Substitutions in a minibinder against RecX

The target was regulatory protein RecX from a Bacillota bacterium.

Target sequence: MKAEQSEKEALEKAFRYLAQRDRTRGEMAAYLASRGYGEGVIAHTLQRLTSLGYIDDRRFVRQWIAWRRRKSGYHRLRQDLLARGVERQIVDEEMADLSPEDEQEHAIARELARQRMLRYCGDAPEAAARKLAAYLARRGFAFGIISKVVRELMDGPLA

Starting binder sequence: MMKKLDLIDKYGNPWYYKRDGDTVTIFSINKDDGNPDVLIIDDDDITEEEIKEEAKERIKFYGLD

Predicted complex (target, then binder):
Amino acid sequence: MKAEQSEKEALEKAFRYLAQRDRTRGEMAAYLASRGYGEGVIAHTLQRLTSLGYIDDRRFVRQWIAWRRRKSGYHRLRQDLLARGVERQIVDEEMADLSPEDEQEHAIARELARQRMLRYCGDAPEAAARKLAAYLARRGFAFGIISKVVRELMDGPLA
Amino acid sequence: MMKKLDLIDKYGNPWYYKRDGDTVTIFSINKDDGNPDVLIIDDDDITEEEIKEEAKERIKFYGLD
């Protein structure tokens, strides 16, 4: 394909792809590669979209966290953003003020666990504790947080 | 195996889910290019009603409501 014509076509396809929803740089790159564009055309298109503000991975990360923070621990948030095609450096920089072991993680895990525990009210305490720990692990909370929350809920006023 | 959520976003794209072990995948099929929009939930005890609510939230996150 002629480079100028390929760049025009790639940009048009990129705008159609964006018209449905925001895309990350990695998502757009994969999409254009699947449509048969070469690396040079893809790089040019991504640079243009980023300079125009149509792709902004840092903004996407902040929006994703704002949406998922109350439903996910630190590790799940990070894993999900990487899977969405955001570069590791950007994810780590935007998440730099979050910690897998801080009071915010504890508060989120405790509220999720409190709600989830209602499903286990018919289980023996040891089985309920194991199910709760597994649930929090899948939600991406660190072991220290999981241990603390499970102990608090099994030994607290709800126990 | 895909199951239909009876959700269609503002562009007419239907939304589906499938279960694979402890993982639920929620996705849409774009009528114009057929590429699925994949969202993943690890929850072995999530109900279909909760899956539908997650899909609605993702539709809202993407501005598709």
């Amino acid at each position: 394909m002629k480079a100028e014509q390929s760049e025009k076509e790639a940009l048009e396809k990129a705008f159609r792809y964006l018209a449905q929803r925001d895309r990350t740089r990695g998502e757009m790159a994969a999409y254009l590669a699947s449509r048969g564009y070469g690396e040079g055309v893809i790089a040019h298109t991504l640079q243009r979209l980023t300079s125009l503000g149509y792709i902004d991975d840092r903004r996407f990360v902040r929006q994703w966290i704002a949406w998922r923070r109350r439903k996910s621990g630190y590790h799940r948030l990070r894993q999900d953003l990487l899977a969405r095609g955001v570069e590791r450096q950007i994810v780590d920089e935007e998440m730099a003020d979050l910690s897998p072991e801080d009071e915010q993680e504890h508060a989120i895990a405790r509220e999720l666990a409190r709600q989830r525990m209602l499903r286990y009210c018919g289980d023996a305490p040891e089985a309920a504790a194991r199910k709760l720990a597994a649930y929090l692990a899948r939600r991406g909370f660190a072991f220290g947080i999981i241990s603390k929350v499970v102990r608090e809920l099994m030994d607290g006023p709800l126990a | 195996m895909m199951k239909k959520l009876d959700l269609i976003d503002k562009y007419g794209n239907p939304w589906y889910y499938k279960r694979d072990g402890d993982t639920v995948t929620i996705f849409s099929i774009n009528k114009d290019d057929g590429n699925p929009d994949v969202l993943i939930i690890d929850d072995d005890d999530i109900t279909e009603e909760e899956i539908k609510e997650e899909a609605k939230e993702r539709i809202k996150f993407y501005g598709l409501d």

All structures and changes in binding described here were computed, not measured.

Trial 1 combined E50D and L64A. Binder Glu50 formed a salt bridge with target Arg119, and binder Leu64 grazed target Gln20. With these substitutions, predicted affinity fell. Asp50 kept the bridge, Ala64 made no steady contact, and the binder's Val38 backbone lost its hydrogen bond to target Arg84. Other contacts formed, so the cause was unclear.

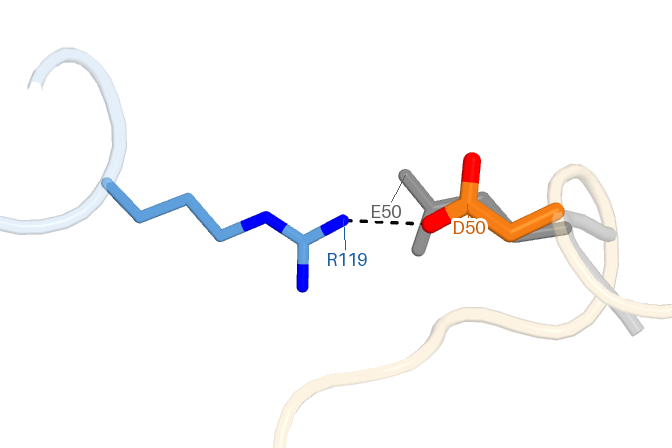
E50D beside target Arg119, with the old side chain gray, the new one orange and target residues blue. In every panel, a dashed line is a polar contact in that particular model; the discussion ignores those that don't recur across predictions.

Trial 2 introduced L39V, D45S and E54Q. In the binder, Leu39 brushed target Arg84, Asp45 held target Arg119 by a salt bridge and a backbone hydrogen bond, and Glu54 bridged target Arg68 and Lys71. Predicted binding trailed far behind that of the baseline, the best design so far. No reliable pose emerged, possibly because two acids facing basic residues had been neutralized.

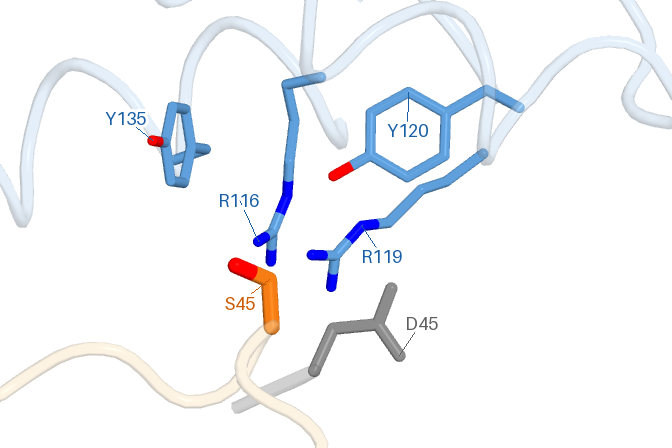
D45S overlaid on the earlier pose, near target Arg116, Arg119, Tyr120 and Tyr135.

Trial 3 tested E54K alone, at the helical glutamate paired with target Arg68 and Lys71. The prediction was a large reduction in binding. The binder could not be placed with confidence, probably because attraction to those residues had become repulsion.

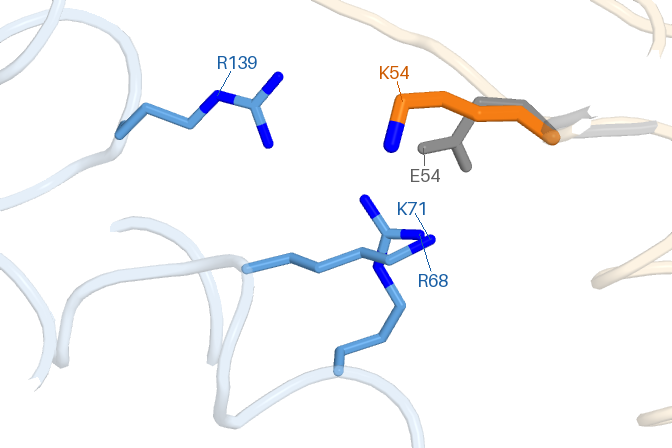
E54K overlaid on the earlier pose, near target Arg68, Lys71 and Arg139.

Trial 4 combined V38I, E50Y and E57K. The binder's Val38 backbone bonded to target Arg84, its Glu50 bridged target Arg119, and its Glu57 lay against target Trp67 while bridging Lys71. Modelled affinity dropped sharply, and the pose became uncertain. Losing acids and adding a lysine near a basic surface was a plausible cause, although no substitution was isolated.

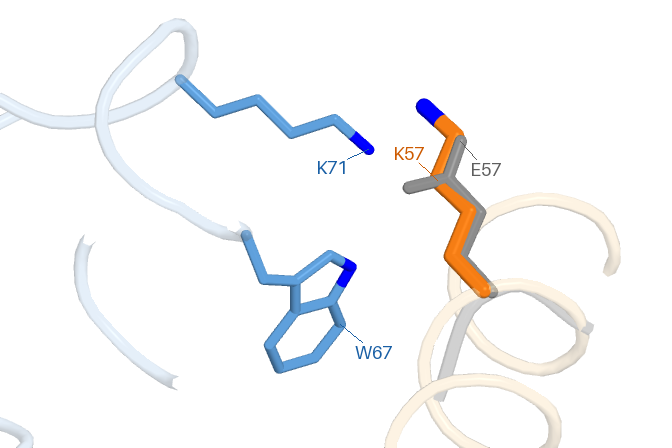
E57K overlaid on the earlier pose, near target Trp67 and Lys71.

Trial 5 made N30S, at a binder strand residue hydrogen-bonded to target Gln20. Predicted binding resembled that of the baseline. Ser30 kept the bond, suggesting that a smaller polar side chain sufficed, but the substitution was not carried forward.

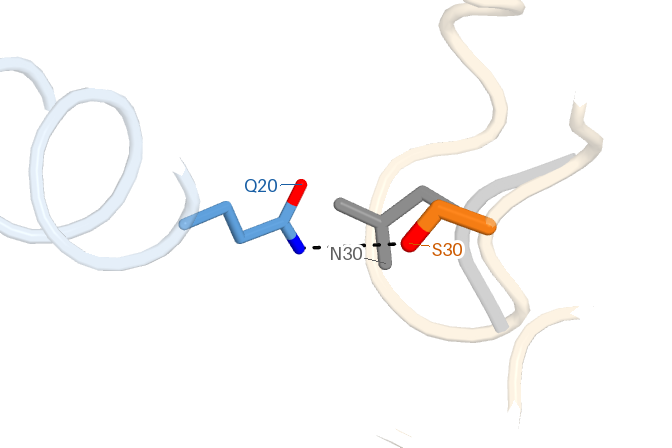
N30S beside target Gln20.

Trial 6 made D32E, at a binder loop residue with no steady target contact. The predicted effect on binding was negligible. Glu32 preserved the charge and likewise engaged nothing consistently, and the starting design remained the baseline.

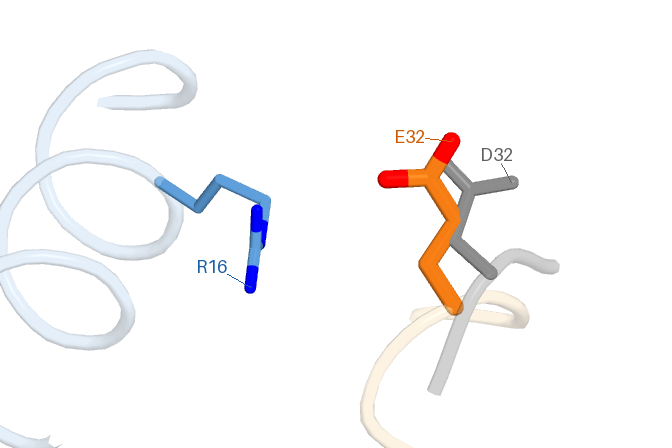
D32E near target Arg16.

Trial 7 paired D37S with D42P. Binder Asp37 bridged target Arg21, while binder Asp42, in a loop, bridged target Arg76 and rested against Arg138. Predicted affinity rose, and the variant became the baseline. Ser37 only skimmed Arg21, but Pro42 packed against target Arg76, Arg138 and Arg139. Binder Asp22 also reached target Arg138, and binder Leu39 and Glu57 made new contacts with target Trp67. Better packing may have outweighed the lost salt bridges, though neither substitution could be credited alone.

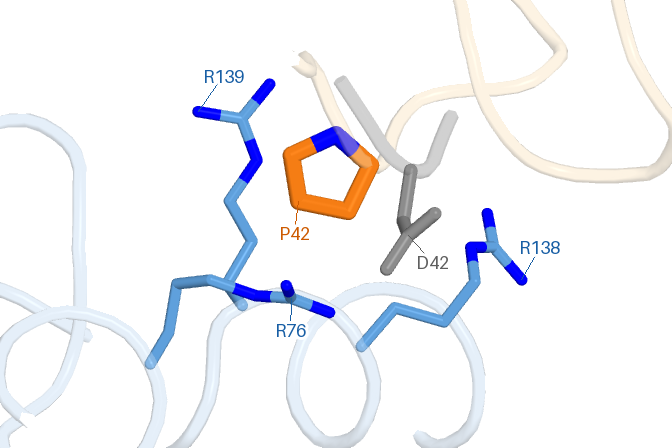
D42P among target Arg76, Arg138 and Arg139.

Trial 8 made E54A, at the binder glutamate that still bridged target Arg68 and Lys71. Computed binding fell far short of the baseline, with no dependable pose. Because alanine adds no opposing charge, the result suggested that the salt bridges themselves mattered.

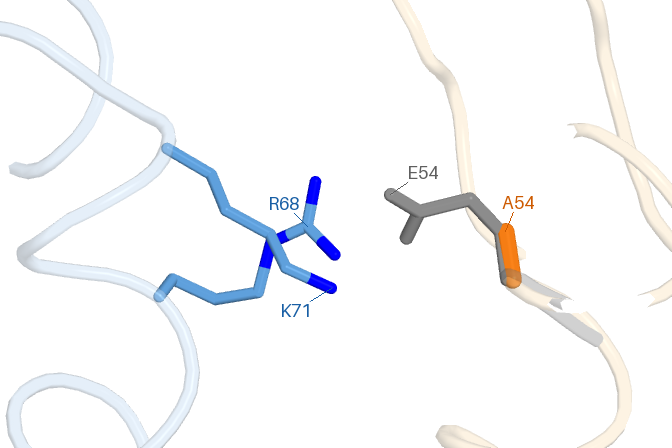
E54A overlaid on the earlier pose, near target Arg68 and Lys71.

Trial 9 combined I46K and Y62M. Binder Ile46 lay at the edge of target Arg116 and Arg119, and binder Tyr62 packed against and hydrogen-bonded to target Arg21. The pair was predicted to reduce binding greatly, and the pose was unresolved. A lysine beside arginines may have been repelled, but the loss of the tyrosine could also have contributed.

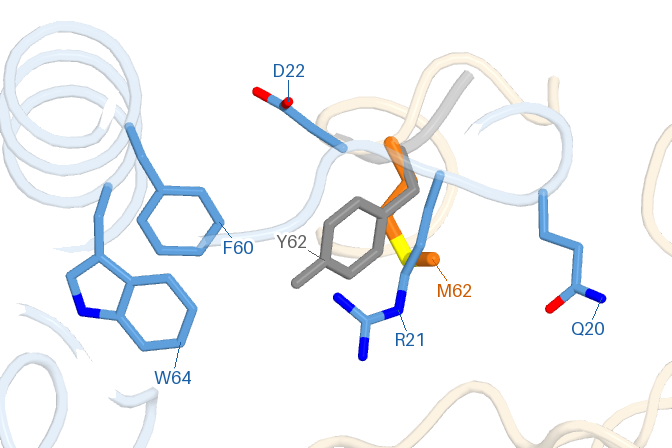
Y62M near target Gln20, Arg21, Asp22, Phe60 and Trp64.

Trial 10 introduced D44N and F61Q. Binder Asp44 bridged target Arg138, and binder Phe61 nestled against target Phe60, Gln63, Trp64 and Trp67. Expected affinity fell steeply, and no convincing complex was obtained. The variant had given up both a charge and an aromatic ring, either of which might have been responsible.

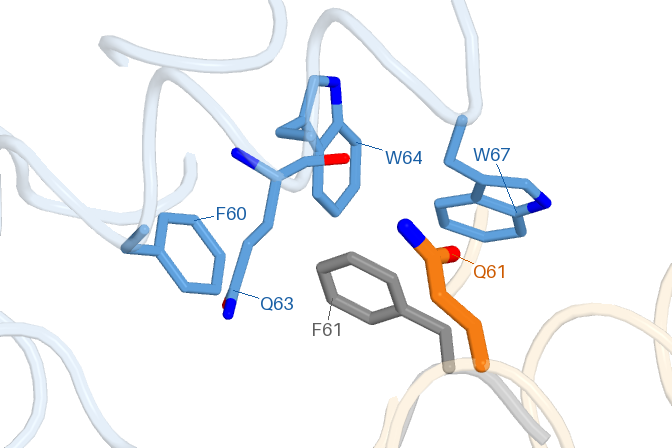
F61Q overlaid on the earlier pose, near target Phe60, Gln63, Trp64 and Trp67.

Trial 11 tested R58Y. Binder Arg58, on the helix, lay against target Trp67 and close to the like charge of target Arg84. Predicted binding far surpassed that of the baseline, and the substitution was carried forward. Tyr58 kept the Trp67 contact, and binder Tyr62 gained packing against target Phe60. The neutral ring probably relieved repulsion while still suiting the tryptophan.

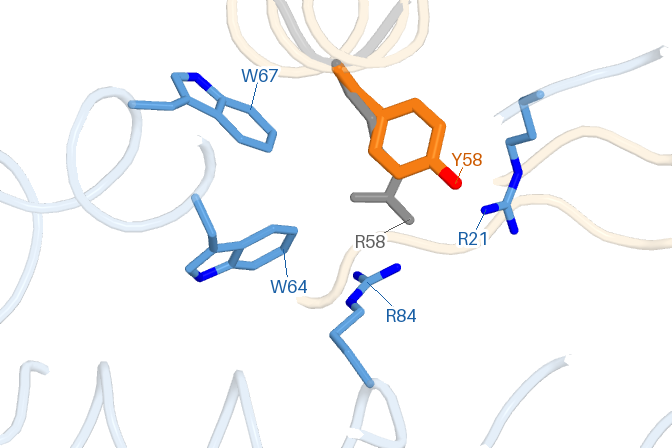
R58Y among target Arg21, Trp64, Trp67 and Arg84.

Trial 12 combined E50P, E57K and Y58E on the binder helix. Glu50 bridged target Arg119, Glu57 engaged target Trp67 and Lys71, and Tyr58 packed against Trp67. The prediction was much weaker binding, with no trustworthy pose. Proline may have distorted the helix, lysine may have repelled Lys71, and glutamate offered Trp67 no ring, but these effects could not be separated.

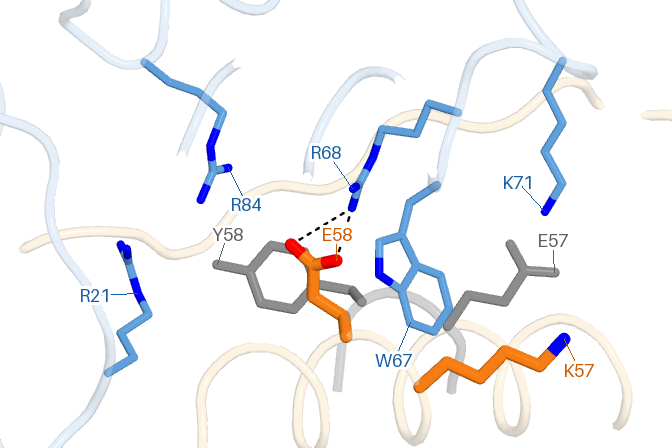
Y58E and E57K near target Arg21, Trp67, Arg68, Lys71 and Arg84.

Trial 13 paired N30L with E54A. Binder Asn30 by then only grazed target Gln20, while binder Glu54 bridged target Arg68 and Lys71. Predicted affinity fell. Leu30 packed against target Gln20 and Arg21, and binder Tyr58 hydrogen-bonded to target Arg84, but Ala54 made no steady contact. The missing bridges probably accounted for the decline. Unlike in trial 8, a pose survived, perhaps supported by Tyr58 or Leu30.

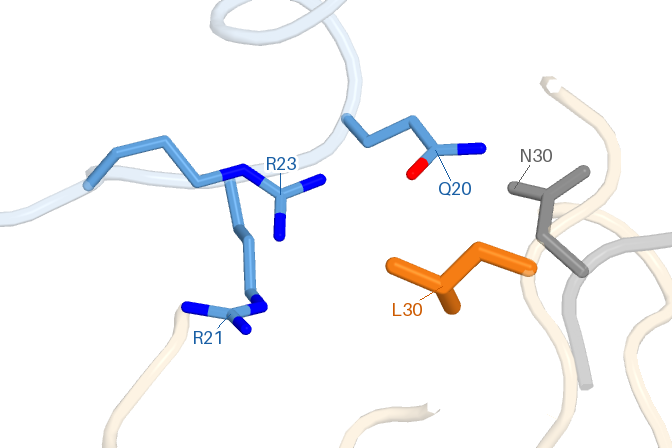
N30L near target Gln20, Arg21 and Arg23.

Trial 14 made P42G. Binder Pro42 packed against target Arg76 and Arg138, and its backbone hydrogen-bonded to the latter. Modelled binding trailed that of the baseline. Gly42 made only glancing contact with target Tyr135, Arg138 and Arg139, and binder Asp45 lost its bridge to target Arg116. Glycine probably removed packing surface and loosened the acidic loop.

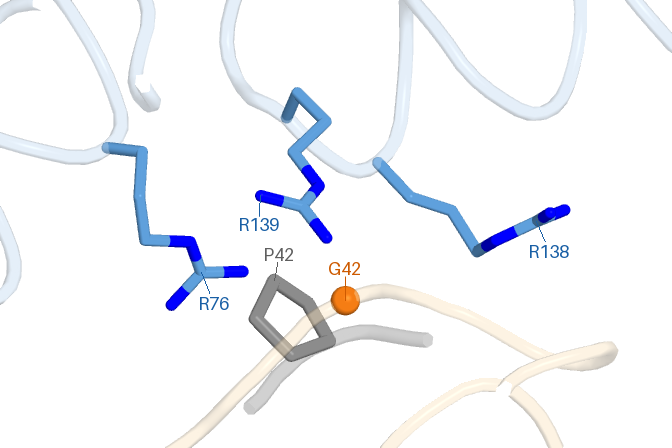
P42G among target Arg76, Arg138 and Arg139.

Trial 15 tested F61V, at the binder ring seated against target Phe60, Gln63, Trp64 and Trp67. A large reduction in binding was predicted. Val61 reached only Trp67, suggesting that a small hydrophobic side chain could not span this patch.

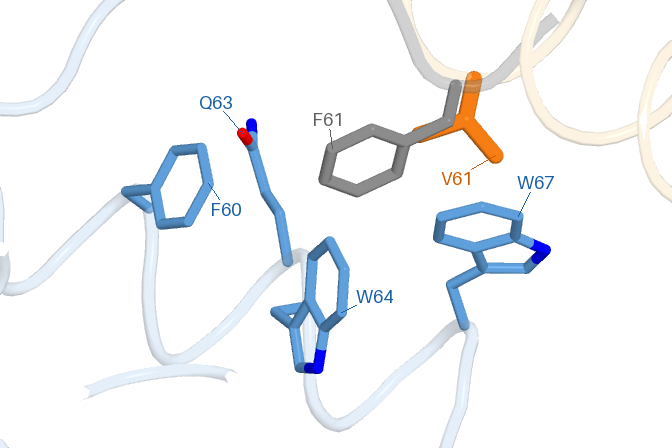
F61V beside target Phe60, Gln63, Trp64 and Trp67.

Trial 16 made F61N, replacing the same ring with a polar amide. Computed affinity fell sharply. Asn61 also retained only target Trp67. The similar results with valine and asparagine pointed to a need for size and aromatic surface.

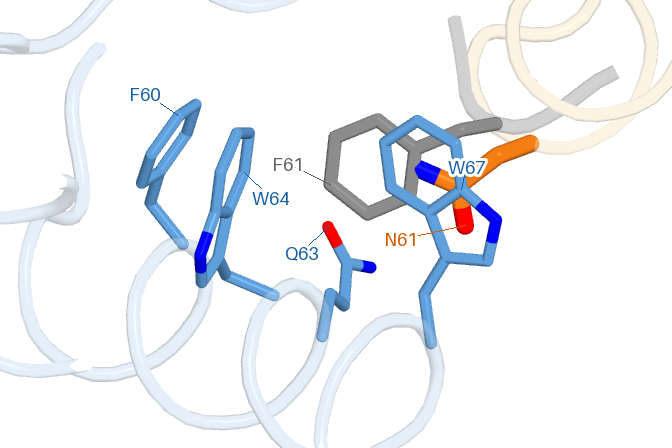
F61N beside target Phe60, Gln63, Trp64 and Trp67.

Trial 17 combined P42N, D43Q and E50D. In the binder, Pro42 lay against target Arg76 and Arg138, Asp43 bridged target Arg116 and Arg139, and Glu50 bridged target Arg119. Predicted binding lagged far behind the baseline. Asn42 kept only Arg76, and Gln43 traded its bridges for a hydrogen bond to Arg139 and packing against target Tyr135 and Arg138. Asp50 bridged both Arg116 and Arg119, but this apparently did not offset the changes in the loop or the loss of binder Leu39's contact with target Trp67.

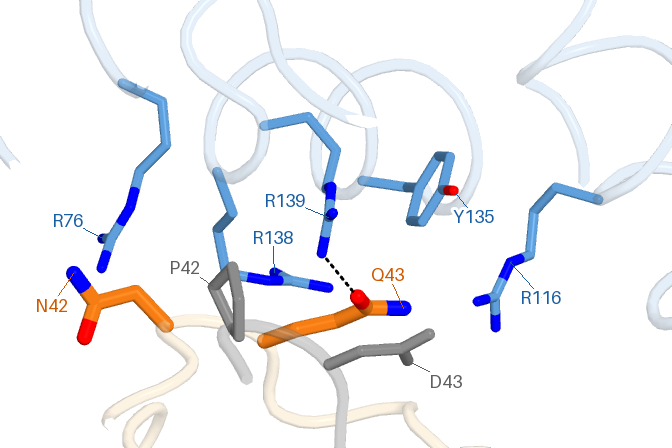
D43Q and P42N near target Arg76, Arg116, Tyr135, Arg138 and Arg139.

Trial 18 introduced T23D, E48L and Y62I. Binder Thr23 and Glu48 had no steady target contact, and binder Tyr62 packed against target Arg21 and Phe60. The set was predicted to enhance binding and became the baseline. Asp23 and Leu48 made no lasting contact, and Ile62 kept only Arg21, but binder Tyr58 gained packing and a hydrogen bond with target Arg84. A better seated Tyr58 may have helped, though the contacts did not show which substitution was responsible.

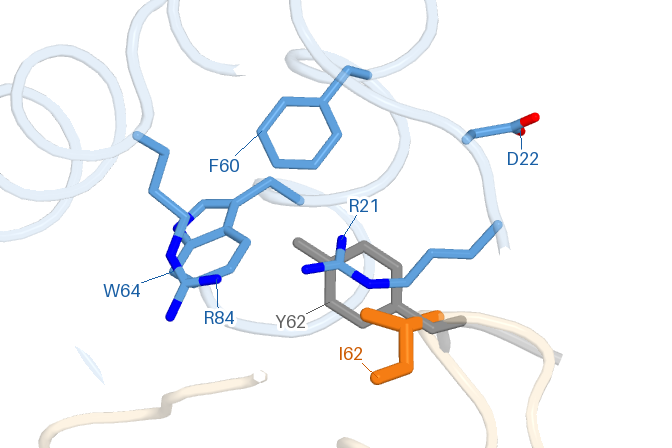
Y62I near target Arg21, Asp22, Phe60, Trp64 and Arg84.

This variant was the best overall, with a confidently modelled interface and far stronger predicted binding than the starting design. It carried T23D, D37S, D42P, E48L, R58Y and Y62I.

Final binder sequence: MMKKLDLIDKYGNPWYYKRDGDDVTIFSINKDDGNPSVLIIPDDDITLEEIKEEAKEYIKFIGLD

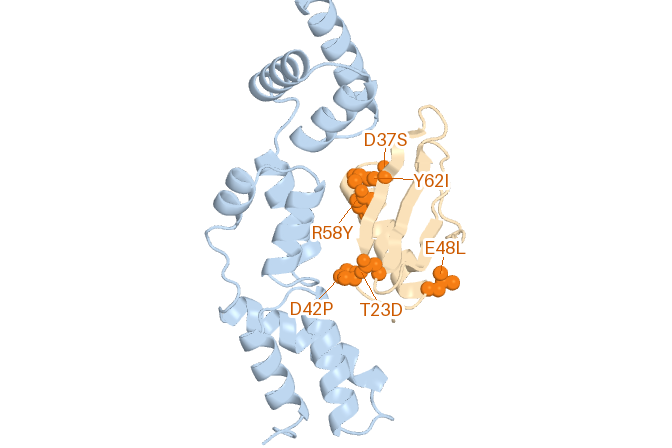
The final complex, with the target pale blue, the binder pale orange and side chains that differ from the start as orange spheres.

The predictions favored a binder that met this target's aromatic patch with rings and its basic surface with acids. Single substitutions gave the clearest support to binder Phe61 against target Phe60, Gln63, Trp64 and Trp67, to a neutral ring at binder position 58 beside target Trp67 and Arg84, and to binder Glu54 between target Arg68 and Lys71. At binder position 42, proline was preferred to glycine against target Arg76 and Arg138.

Binder Asp43, Asp44, Asp45 and Glu50 paired with the target's cluster of Arg116, Arg119, Arg138 and Arg139, and binder Glu57 with target Lys71, although these acids were changed only in combinations. Binder positions 30 and 32 tolerated conservative changes, and the best design needed neither an acid at 37 nor a ring at 62. The predictions disfavored positive charge facing the target's arginines and lysine, loss of the acid at 54, glycine at 42, and small or polar side chains at 61.